# A Seminar on One Protein Surface: What a Small Helical Binder Needs

The surface in question is a mixed one: part helix, part strand edge, part exposed loop, with greasy patches lying close to charged groups. It belongs to the UPF0102 protein CWE09_08015 from Aliidiomarina, and a minibinder of 70 residues was laid across it.

The target sequence: MNTRSTGTFYENKAESYLCRQGLTLVERNFRLSGGEIDLIMRDQEFWVFVEVKYRADSSTEHPLGQIRHTQLSRIKRSAKVYLYSKGLSEYLTPCRFDVVAITAYPADIIWLPNAF

The starting binder: FPSWREQMPLRRQIIERYLRNPAIPPERARRVRRELDEIERRLRRAGDDEVELHRLRQAVVRLAAEARAR

Here is the predicted structure of the unmutated complex.
């Protein structure tokens, strides 16, 4: 399985997990030049932009420590573009940024809502 | 793009709307409102304290979930 196929597998696992938590999928893999968002979901009025991280084990490193500042900026920029494409303002639209970290050994899913 | 801190007033408005549901026990509504007030106070004082900001971010999401009817 190549890296892209592995990423899709874990993104699907994250999506299924969040749906079981009551979120609704809007879009997968929203892409533009210079950025992308793994999952876009709804939690009632909130637009939820999700970054999915894969980890081989549950090391001591916090999942947020795996996200660089440039990646955060790209995700936020992409979210702004997305909202504008829907006719929404990031200032008037409740939204948040979540991280879902999926660990293979032991198998686990860590959901960090409102992570950044 | 506005930070979650800058969106806090909007998030509070939404949580207050949830709490107006009569299915929510009044004691839960009072507790959630008290905790929201405390989060806002701590947020004003937090500055760039990343540990505190992380705790506040998580607390807001938990309160929003507690504000929904069951």
């Amino acid at each position: 399985m190549n890296t892209r196929s592995t990423g899709t597998f874990y993104e699907n696992k994250a999506e299924s997990y969040l749906c079981r938590q009551g979120l609704t999928l809007v879009e997968r893999n929203f892409r533009l030049s210079g950025g992308e968002i793994d999952l876009i979901m709804r939690d009632q009025e909130f637009w939820v932009f999700v970054e999915v991280k894969y980890r081989a084990d549950s090391s001591t490193e916090h999942p947020l420590g795996q996200i660089r500042h440039t990646q955060l900026s790209r995700i936020k920029r992409s979210a702004k573009v997305y909202l504008y494409s829907k006719g929404l303002s990031e200032y008037l639209t409740p939204c948040r940024f979540d991280v879902v970290a999926i660990t293979a050994y032991p198998a686990d899913i860590i959901w960090l809502p409102n992570a950044f | 793009f506005p930070s979650w801190r800058e969106q806090m007033p909007l998030r509070r408005q939404i949580i207050e709307r949830y709490l107006r549901n009569p299915a929510i026990p009044p004691e839960r509504a009072r507790r959630v409102r008290r905790e929201l007030d405390e989060i806002e106070r701590r947020l004003r004082r937090a500055g760039d304290d990343e540990v505190e900001l992380h705790r506040l971010r998580q607390a807001v999401v938990r309160l929003a979930a507690e504000a929904r009817a069951r």

The target's side of the contact came from three places. The helix offered K76, A79 and K80. The strands offered D43, F46, C95, R96 and F97. The loops supplied the rest, chiefly Q44 and E45, the stretch from E90 to P94, and the tail from P113 to F116. The binder met this surface with its first loop, its first and third helices, and a loop near its far end.

Every structure here was computed, and each gain or loss was judged by how a structure prediction model rated the interface, not by a laboratory measurement. Whether any of these designs really binds is unknown.

Substitutions were tried in turn, each on the current lead. At each one, it is worth pausing to guess the result.

## 1. R11->Q and Q58->T

The first candidate changed two binder residues, R11->Q on helix 1 and Q58->T on helix 3. Together they were expected to hurt binding, so the starting design stayed as the current lead.

In the lead, R11 packed on the target's F46 and hydrogen-bonded to N114 and to the backbone of C95. The side chain of Q58 hydrogen-bonded to the backbone of P113. The model could not place the new side chains with confidence, so their contacts can't be read. Both replacements were shorter than the originals, which may have cost some reach, but the pair can't be separated.

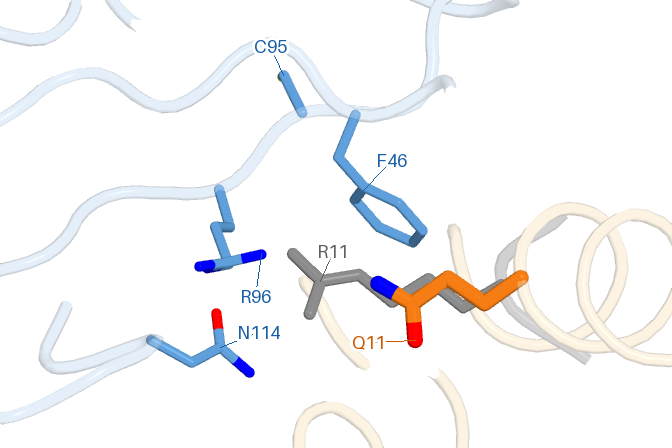
Close-up of R11->Q, with the old side chain in gray, the new one in orange, and target residues F46, C95, R96 and N114 in blue. Only one of the repeated predictions is pictured each time, with dashes for its possible hydrogen bonds; the discussion ignores those that don't recur across predictions.

## 2. Q7->E

The second candidate carried a single substitution on helix 1, Q7->E. A predicted loss followed, and Q7 was kept.

The side chain of Q7 had hydrogen-bonded to the backbone of the target's E90 and T93. Glutamate is almost the same size as glutamine but carries a negative charge. With E90 close by on the target, the likely problem was charge rather than fit. That is an inference, since the model gave no reliable placement for E7.

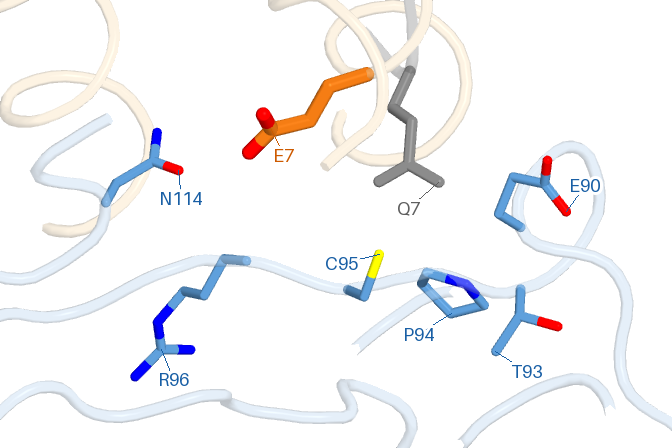
Close-up of Q7->E, laid onto the earlier design's pose, with target residues E90, T93, P94, C95, R96 and N114.

## 3. R57->Q

Next came helix 3, where R57->Q was tried alone. It was expected to hurt, and the lead did not change.

R57 was a busy residue. Its backbone hydrogen-bonded to the target's N114, its side chain hydrogen-bonded to the backbone of N114 and A115, and it packed on N114 as well. Glutamine is polar too, but shorter and uncharged, so it probably could not cover the same ground. How it would actually have sat remains unclear from the model.

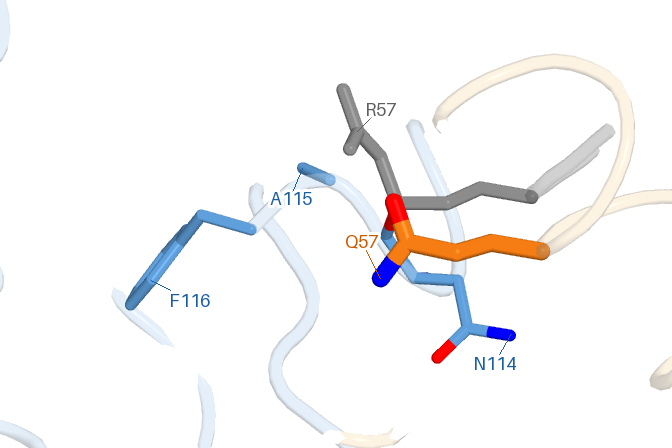
Close-up of R57->Q, with target residues N114, A115 and F116.

## 4. R11->E

This candidate returned to position 11 with one substitution, R11->E. The prediction was again a loss, and arginine held its place.

Here the position was tested by itself. The arginine being replaced had combined packing on F46 with hydrogen bonds to N114 and the backbone of C95. Glutamate is shorter and has the opposite charge, so it was perhaps a poor stand-in for that mixed role. With no trustworthy pose for E11, the contacts can't settle the matter.

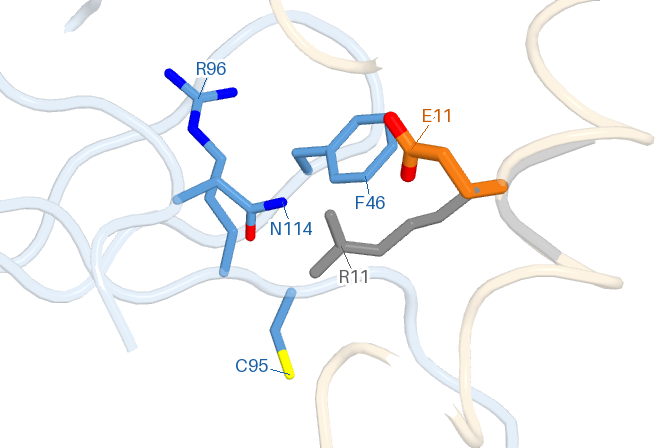
Close-up of R11->E, laid onto the earlier design's pose, with target residues F46, C95, R96 and N114.

## 5. F1->Y

The fifth candidate moved to the very start of the binder, with F1->Y in the opening loop. The substitution brought a predicted loss and was dropped.

F1 packed on a broad set of target residues: K76, A79, K80, L83, E90, C95 and F97. Tyrosine keeps the aromatic ring but adds a polar hydroxyl. One possible reading is that this group was unwelcome among such largely nonpolar contacts, though the model offered no firm position for Y1.

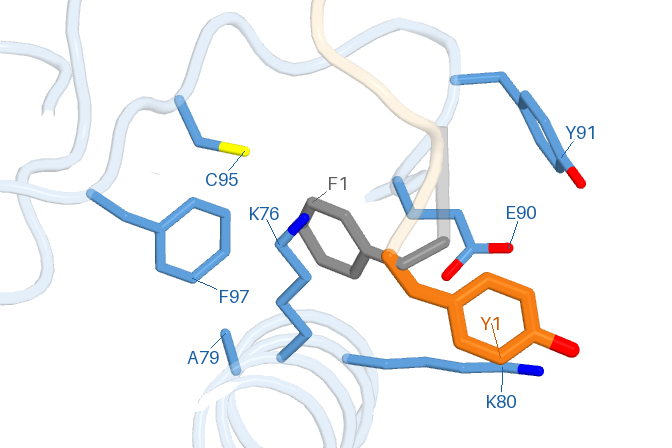
Close-up of F1->Y, with target residues K76, A79, K80, E90, Y91, C95 and F97.

## 6. Q7->I and Q58->L

Two glutamines were replaced with greasy residues in this candidate, Q7->I on helix 1 and Q58->L on helix 3. The combination was expected to hurt, so both glutamines remained.

In the lead, each side chain hydrogen-bonded to target backbone: Q7 to E90 and T93, Q58 to P113. Neither isoleucine nor leucine can make a side-chain hydrogen bond, and that lost ability is the likeliest explanation. The two effects were not separated, and neither new side chain was confidently placed.

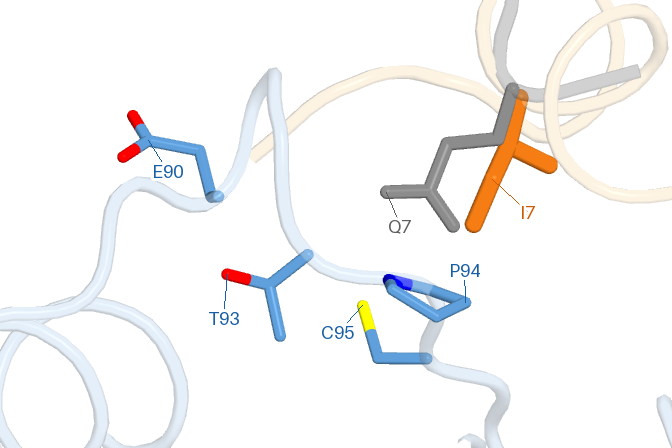
Close-up of Q7->I, laid onto the earlier design's pose, with target residues E90, T93, P94 and C95.

## 7. F1->V and Y18->H

This candidate paired F1->V in the opening loop with Y18->H on helix 1. It showed a large predicted gain, and both substitutions were carried forward into a new current lead.

V1 touched less of the target than F1 had, packing on A79, K80 and F97, but its backbone now hydrogen-bonded to E90. H18 kept the packing and hydrogen bond to E45 that Y18 had made. Elsewhere, R68 gained a hydrogen bond to Q44, while Q7 lost its bond to the backbone of E90. These mixed changes don't explain so large a gain, and neither substitution can claim it alone.

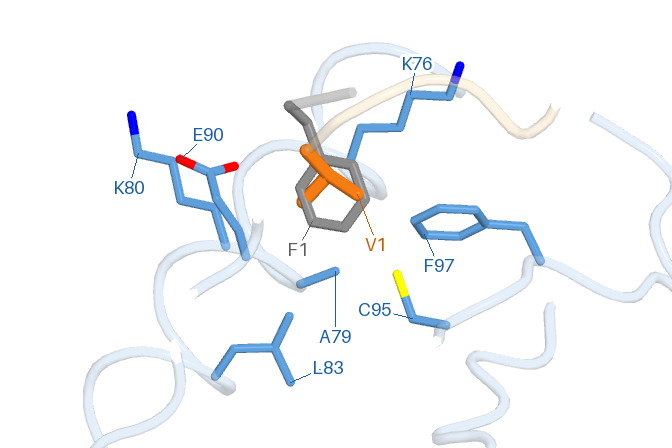
Close-up of F1->V, with target residues K76, A79, K80, L83, E90, C95 and F97.

## 8. V1->I and R17->Y

Position 1 came up again, now as V1->I, together with R17->Y on helix 1. The predicted loss was large, and the lead kept V1 and R17.

V1 had been packing on A79, K80 and F97, with its backbone bonded to E90. R17 had formed a salt bridge with the target's E45. Tyrosine has no positive charge with which to keep that salt bridge, a plausible source of trouble. Isoleucine's share is unknown, because the two were changed together and neither was placed with confidence.

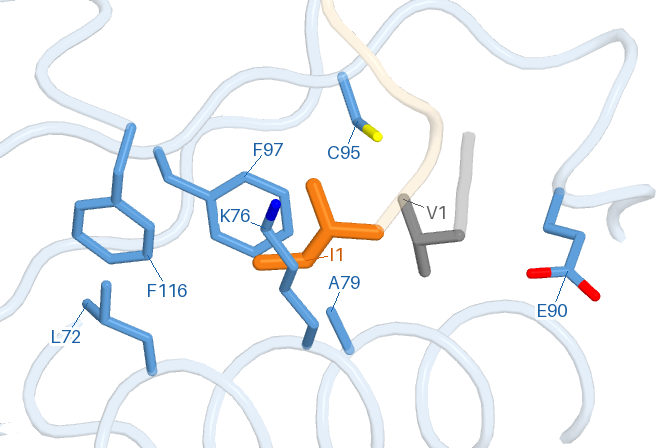
Close-up of V1->I, laid onto the earlier design's pose, with target residues L72, K76, A79, E90, C95, F97 and F116.

## 9. R57->Q

R57->Q was then repeated, this time on the improved lead. It was expected to hurt badly, and R57 stayed.

The arginine still hydrogen-bonded to N114 through its backbone and to the backbone of N114 through its side chain, and it packed on N114 and A115. The same substitution had now failed in two backgrounds. That fits the idea that a shorter, uncharged side chain falls short here, although Q57 again had no dependable pose.

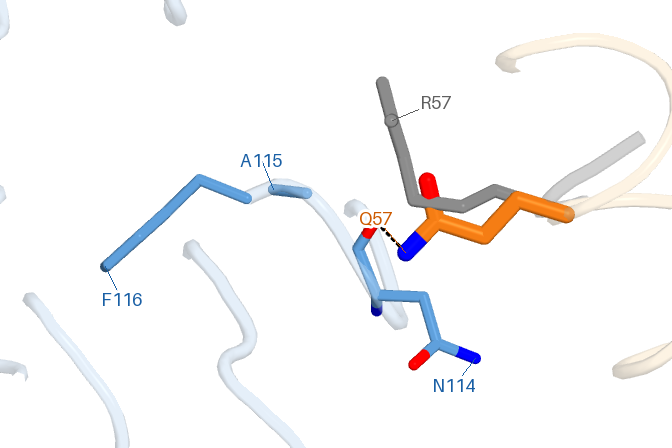
Close-up of R57->Q in the newer lead, with target residues N114, A115 and F116.

## 10. R11->W

Position 11 was next, with R11->W as the only substitution. A large predicted gain resulted, and W11 joined the current lead.

The arginine's hydrogen bonds to N114 and to the backbone of C95 were gone. In their place, W11 packed on the target's F46, R96 and N114, and R57 on the neighboring helix picked up packing on F116. Tryptophan's large aromatic surface probably more than repaid the lost polar contacts. Because nothing else was changed, the gain belongs to this substitution.

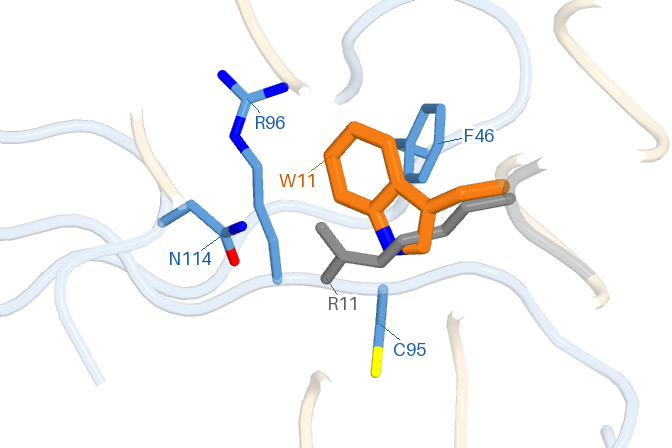
Close-up of R11->W, with target residues F46, C95, R96 and N114.

## 11. W11->Y and R17->M

Would a smaller aromatic do as well? This candidate combined W11->Y with R17->M, both on helix 1. The pair carried a large predicted loss, leaving the lead as it was.

W11 had been packing on F46, R96 and N114, and R17 had held its salt bridge with E45. Methionine is uncharged and cannot form that bridge, while tyrosine offers less surface than tryptophan. Either could have contributed, so the question about tyrosine stays open. The model settled on no clear pose for the new residues.

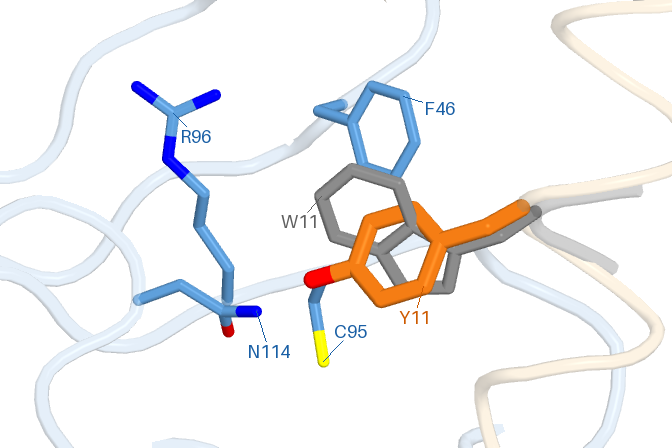
Close-up of W11->Y, laid onto the earlier design's pose, with target residues F46, C95, R96 and N114.

## 12. L10->I and Q58->V

This candidate joined L10->I on helix 1 to Q58->V on helix 3. It was expected to hurt, and neither substitution was kept.

This time the contacts could be read. I10 packed on the target's L92 and P94, just as L10 had. Q58, by contrast, had hydrogen-bonded to the backbone of P113 and packed on it, whereas V58 made only slight contact there. W11 also lost its packing on N114. The missing hydrogen bond, which valine's side chain cannot make, is the more visible suspect, but the test did not isolate it.

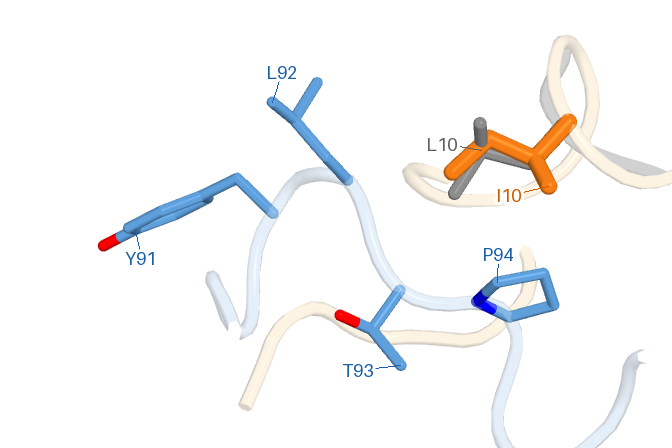
Close-up of L10->I, with target residues Y91, L92, T93 and P94.

## 13. W4->F and I14->V

Two substitutions on helix 1 made up the next candidate, W4->F and I14->V. Together they gave a predicted gain, and both passed into the current lead.

Both residues kept their contacts. F4, like W4, only grazed the target's N114, and V14 packed on E45, F46 and P94 exactly as I14 had. The one listed change was a loss: R57's side chain no longer hydrogen-bonded to the backbone of N114 and A115. The contacts therefore don't account for the gain, and credit can't be divided between the two.

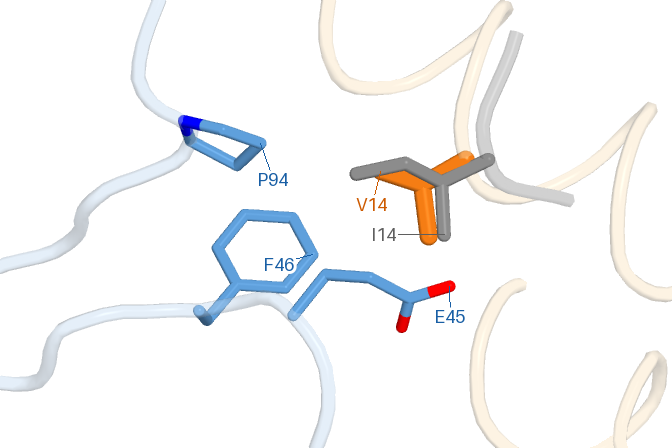
Close-up of I14->V, with target residues E45, F46 and P94.

## 14. R57->H

A different replacement was tried at position 57, R57->H, on its own. The result was a large predicted loss, so arginine survived once more.

In this lead, R57 packed on the target's N114 and F116, and its backbone hydrogen-bonded to N114. Histidine is shorter and less strongly charged, and may have been unable to cover both residues. No confident arrangement of H57 emerged to check that against.

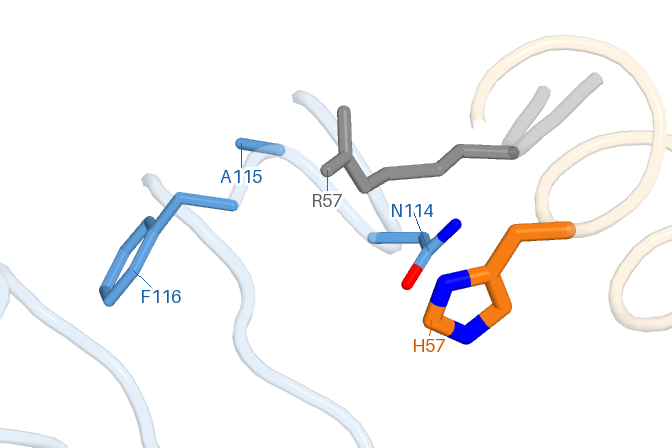
Close-up of R57->H, with target residues N114, A115 and F116.

## 15. V1->F

This candidate put the original residue back at the start of the chain, V1->F. Almost no change was predicted, and the lead kept its valine.

F1 recovered its wide packing on K76, A79, K80, L83, E90, C95 and F97. V1 had packed on only A79, K80 and F97, with its backbone bonded to E90. Perhaps the phenylalanine's extra packing and the valine's backbone bond roughly balanced. In this background, at least, the two were nearly interchangeable.

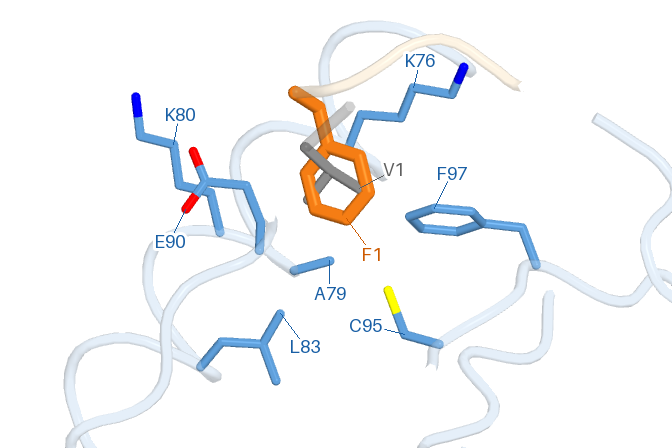
Close-up of V1->F, with target residues K76, A79, K80, L83, E90, C95 and F97.

## 16. L10->I and R17->E

L10->I returned, now alongside R17->E. The pair was expected to hurt severely, and the lead was left alone.

L10 had packed on the target's L92, T93 and P94, and R17 had bridged to E45. Glutamate at position 17 would set a negative charge near another negative charge, so repulsion is a reasonable suspicion. The isoleucine's part can't be judged, as the model was unsure of both new side chains.

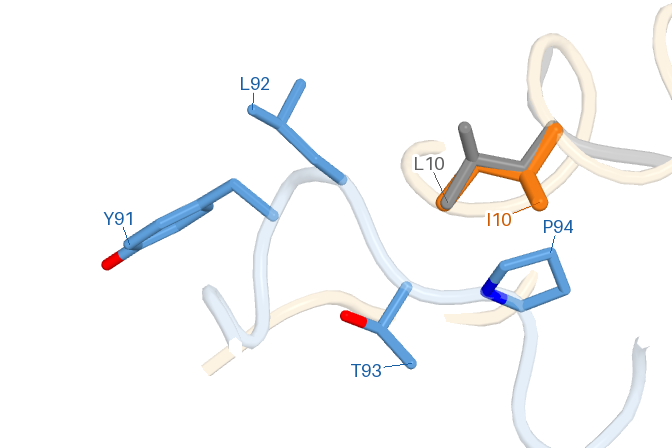
Close-up of L10->I, laid onto the earlier design's pose, with target residues Y91, L92, T93 and P94.

## 17. R68->G

The last candidate altered the binder's far loop with R68->G. A large predicted loss came of it, and R68 was retained.

R68 had formed a salt bridge with the target's D43, and had both hydrogen-bonded to and packed on Q44. Glycine has no side chain to do any of this, and G68 made only faint contact with Q44. W11 also lost its packing on N114, and R57 its packing on F116. Losing the charged side chain is the simplest explanation.

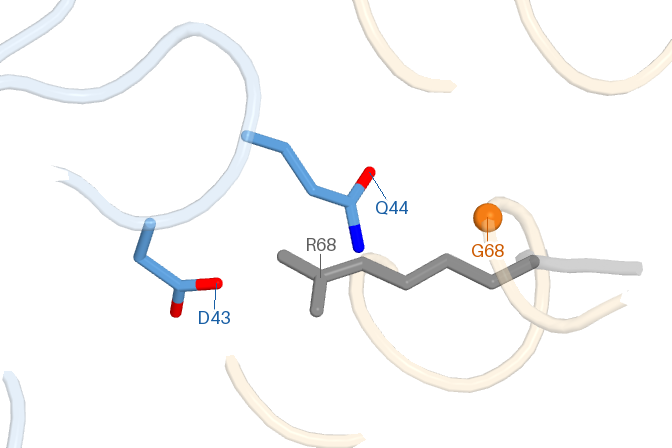
Close-up of R68->G, with target residues D43 and Q44.

## The best design

The overall best was the lead set by the thirteenth candidate. It differed from the start by F1->V, W4->F, R11->W, I14->V and Y18->H, with a large predicted gain overall and a confidently modelled interface.

The final binder: VPSFREQMPLWRQVIERHLRNPAIPPERARRVRRELDEIERRLRRAGDDEVELHRLRQAVVRLAAEARAR

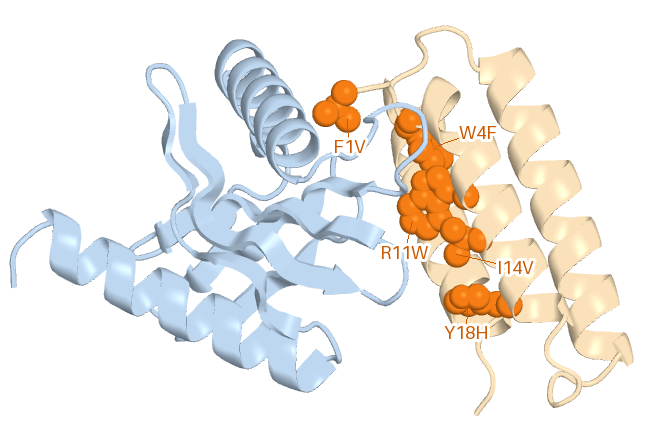
The whole final complex, with the target in pale blue, the binder in pale orange, and the side chains that differ from the start as orange spheres.

## What this target wants from a binder

The predictions favored a broad aromatic at binder position 11, against the target's F46, R96 and N114. Tryptophan gave a large gain by itself, and glutamate alone was a loss. Glutamine and tyrosine also lost, but only in company with other substitutions.

They favored arginine at three positions. At 57, beside N114 and F116, glutamine and histidine each failed alone. At 68, facing D43 and Q44, glycine failed alone. At 17, opposite E45, tyrosine, methionine and glutamate all came with large losses, but always in pairs, so that case is strong rather than proven.

Glutamine looked best at 7, where glutamate alone was a loss, and at 58, where threonine, leucine and valine lost only in pairs. Both glutamines used their side chains to reach target backbone.

Position 1 wants a nonpolar residue: valine and phenylalanine came out nearly equal, and tyrosine was worse. Leucine at 10 is the safer choice over isoleucine, which was never tested alone. Valine at 14 and histidine at 18 arrived within winning pairs, so their own worth is unsettled.

What to avoid, then, is negative charge near E45 and E90, and short or uncharged stand-ins for the arginines that grip the target's loops.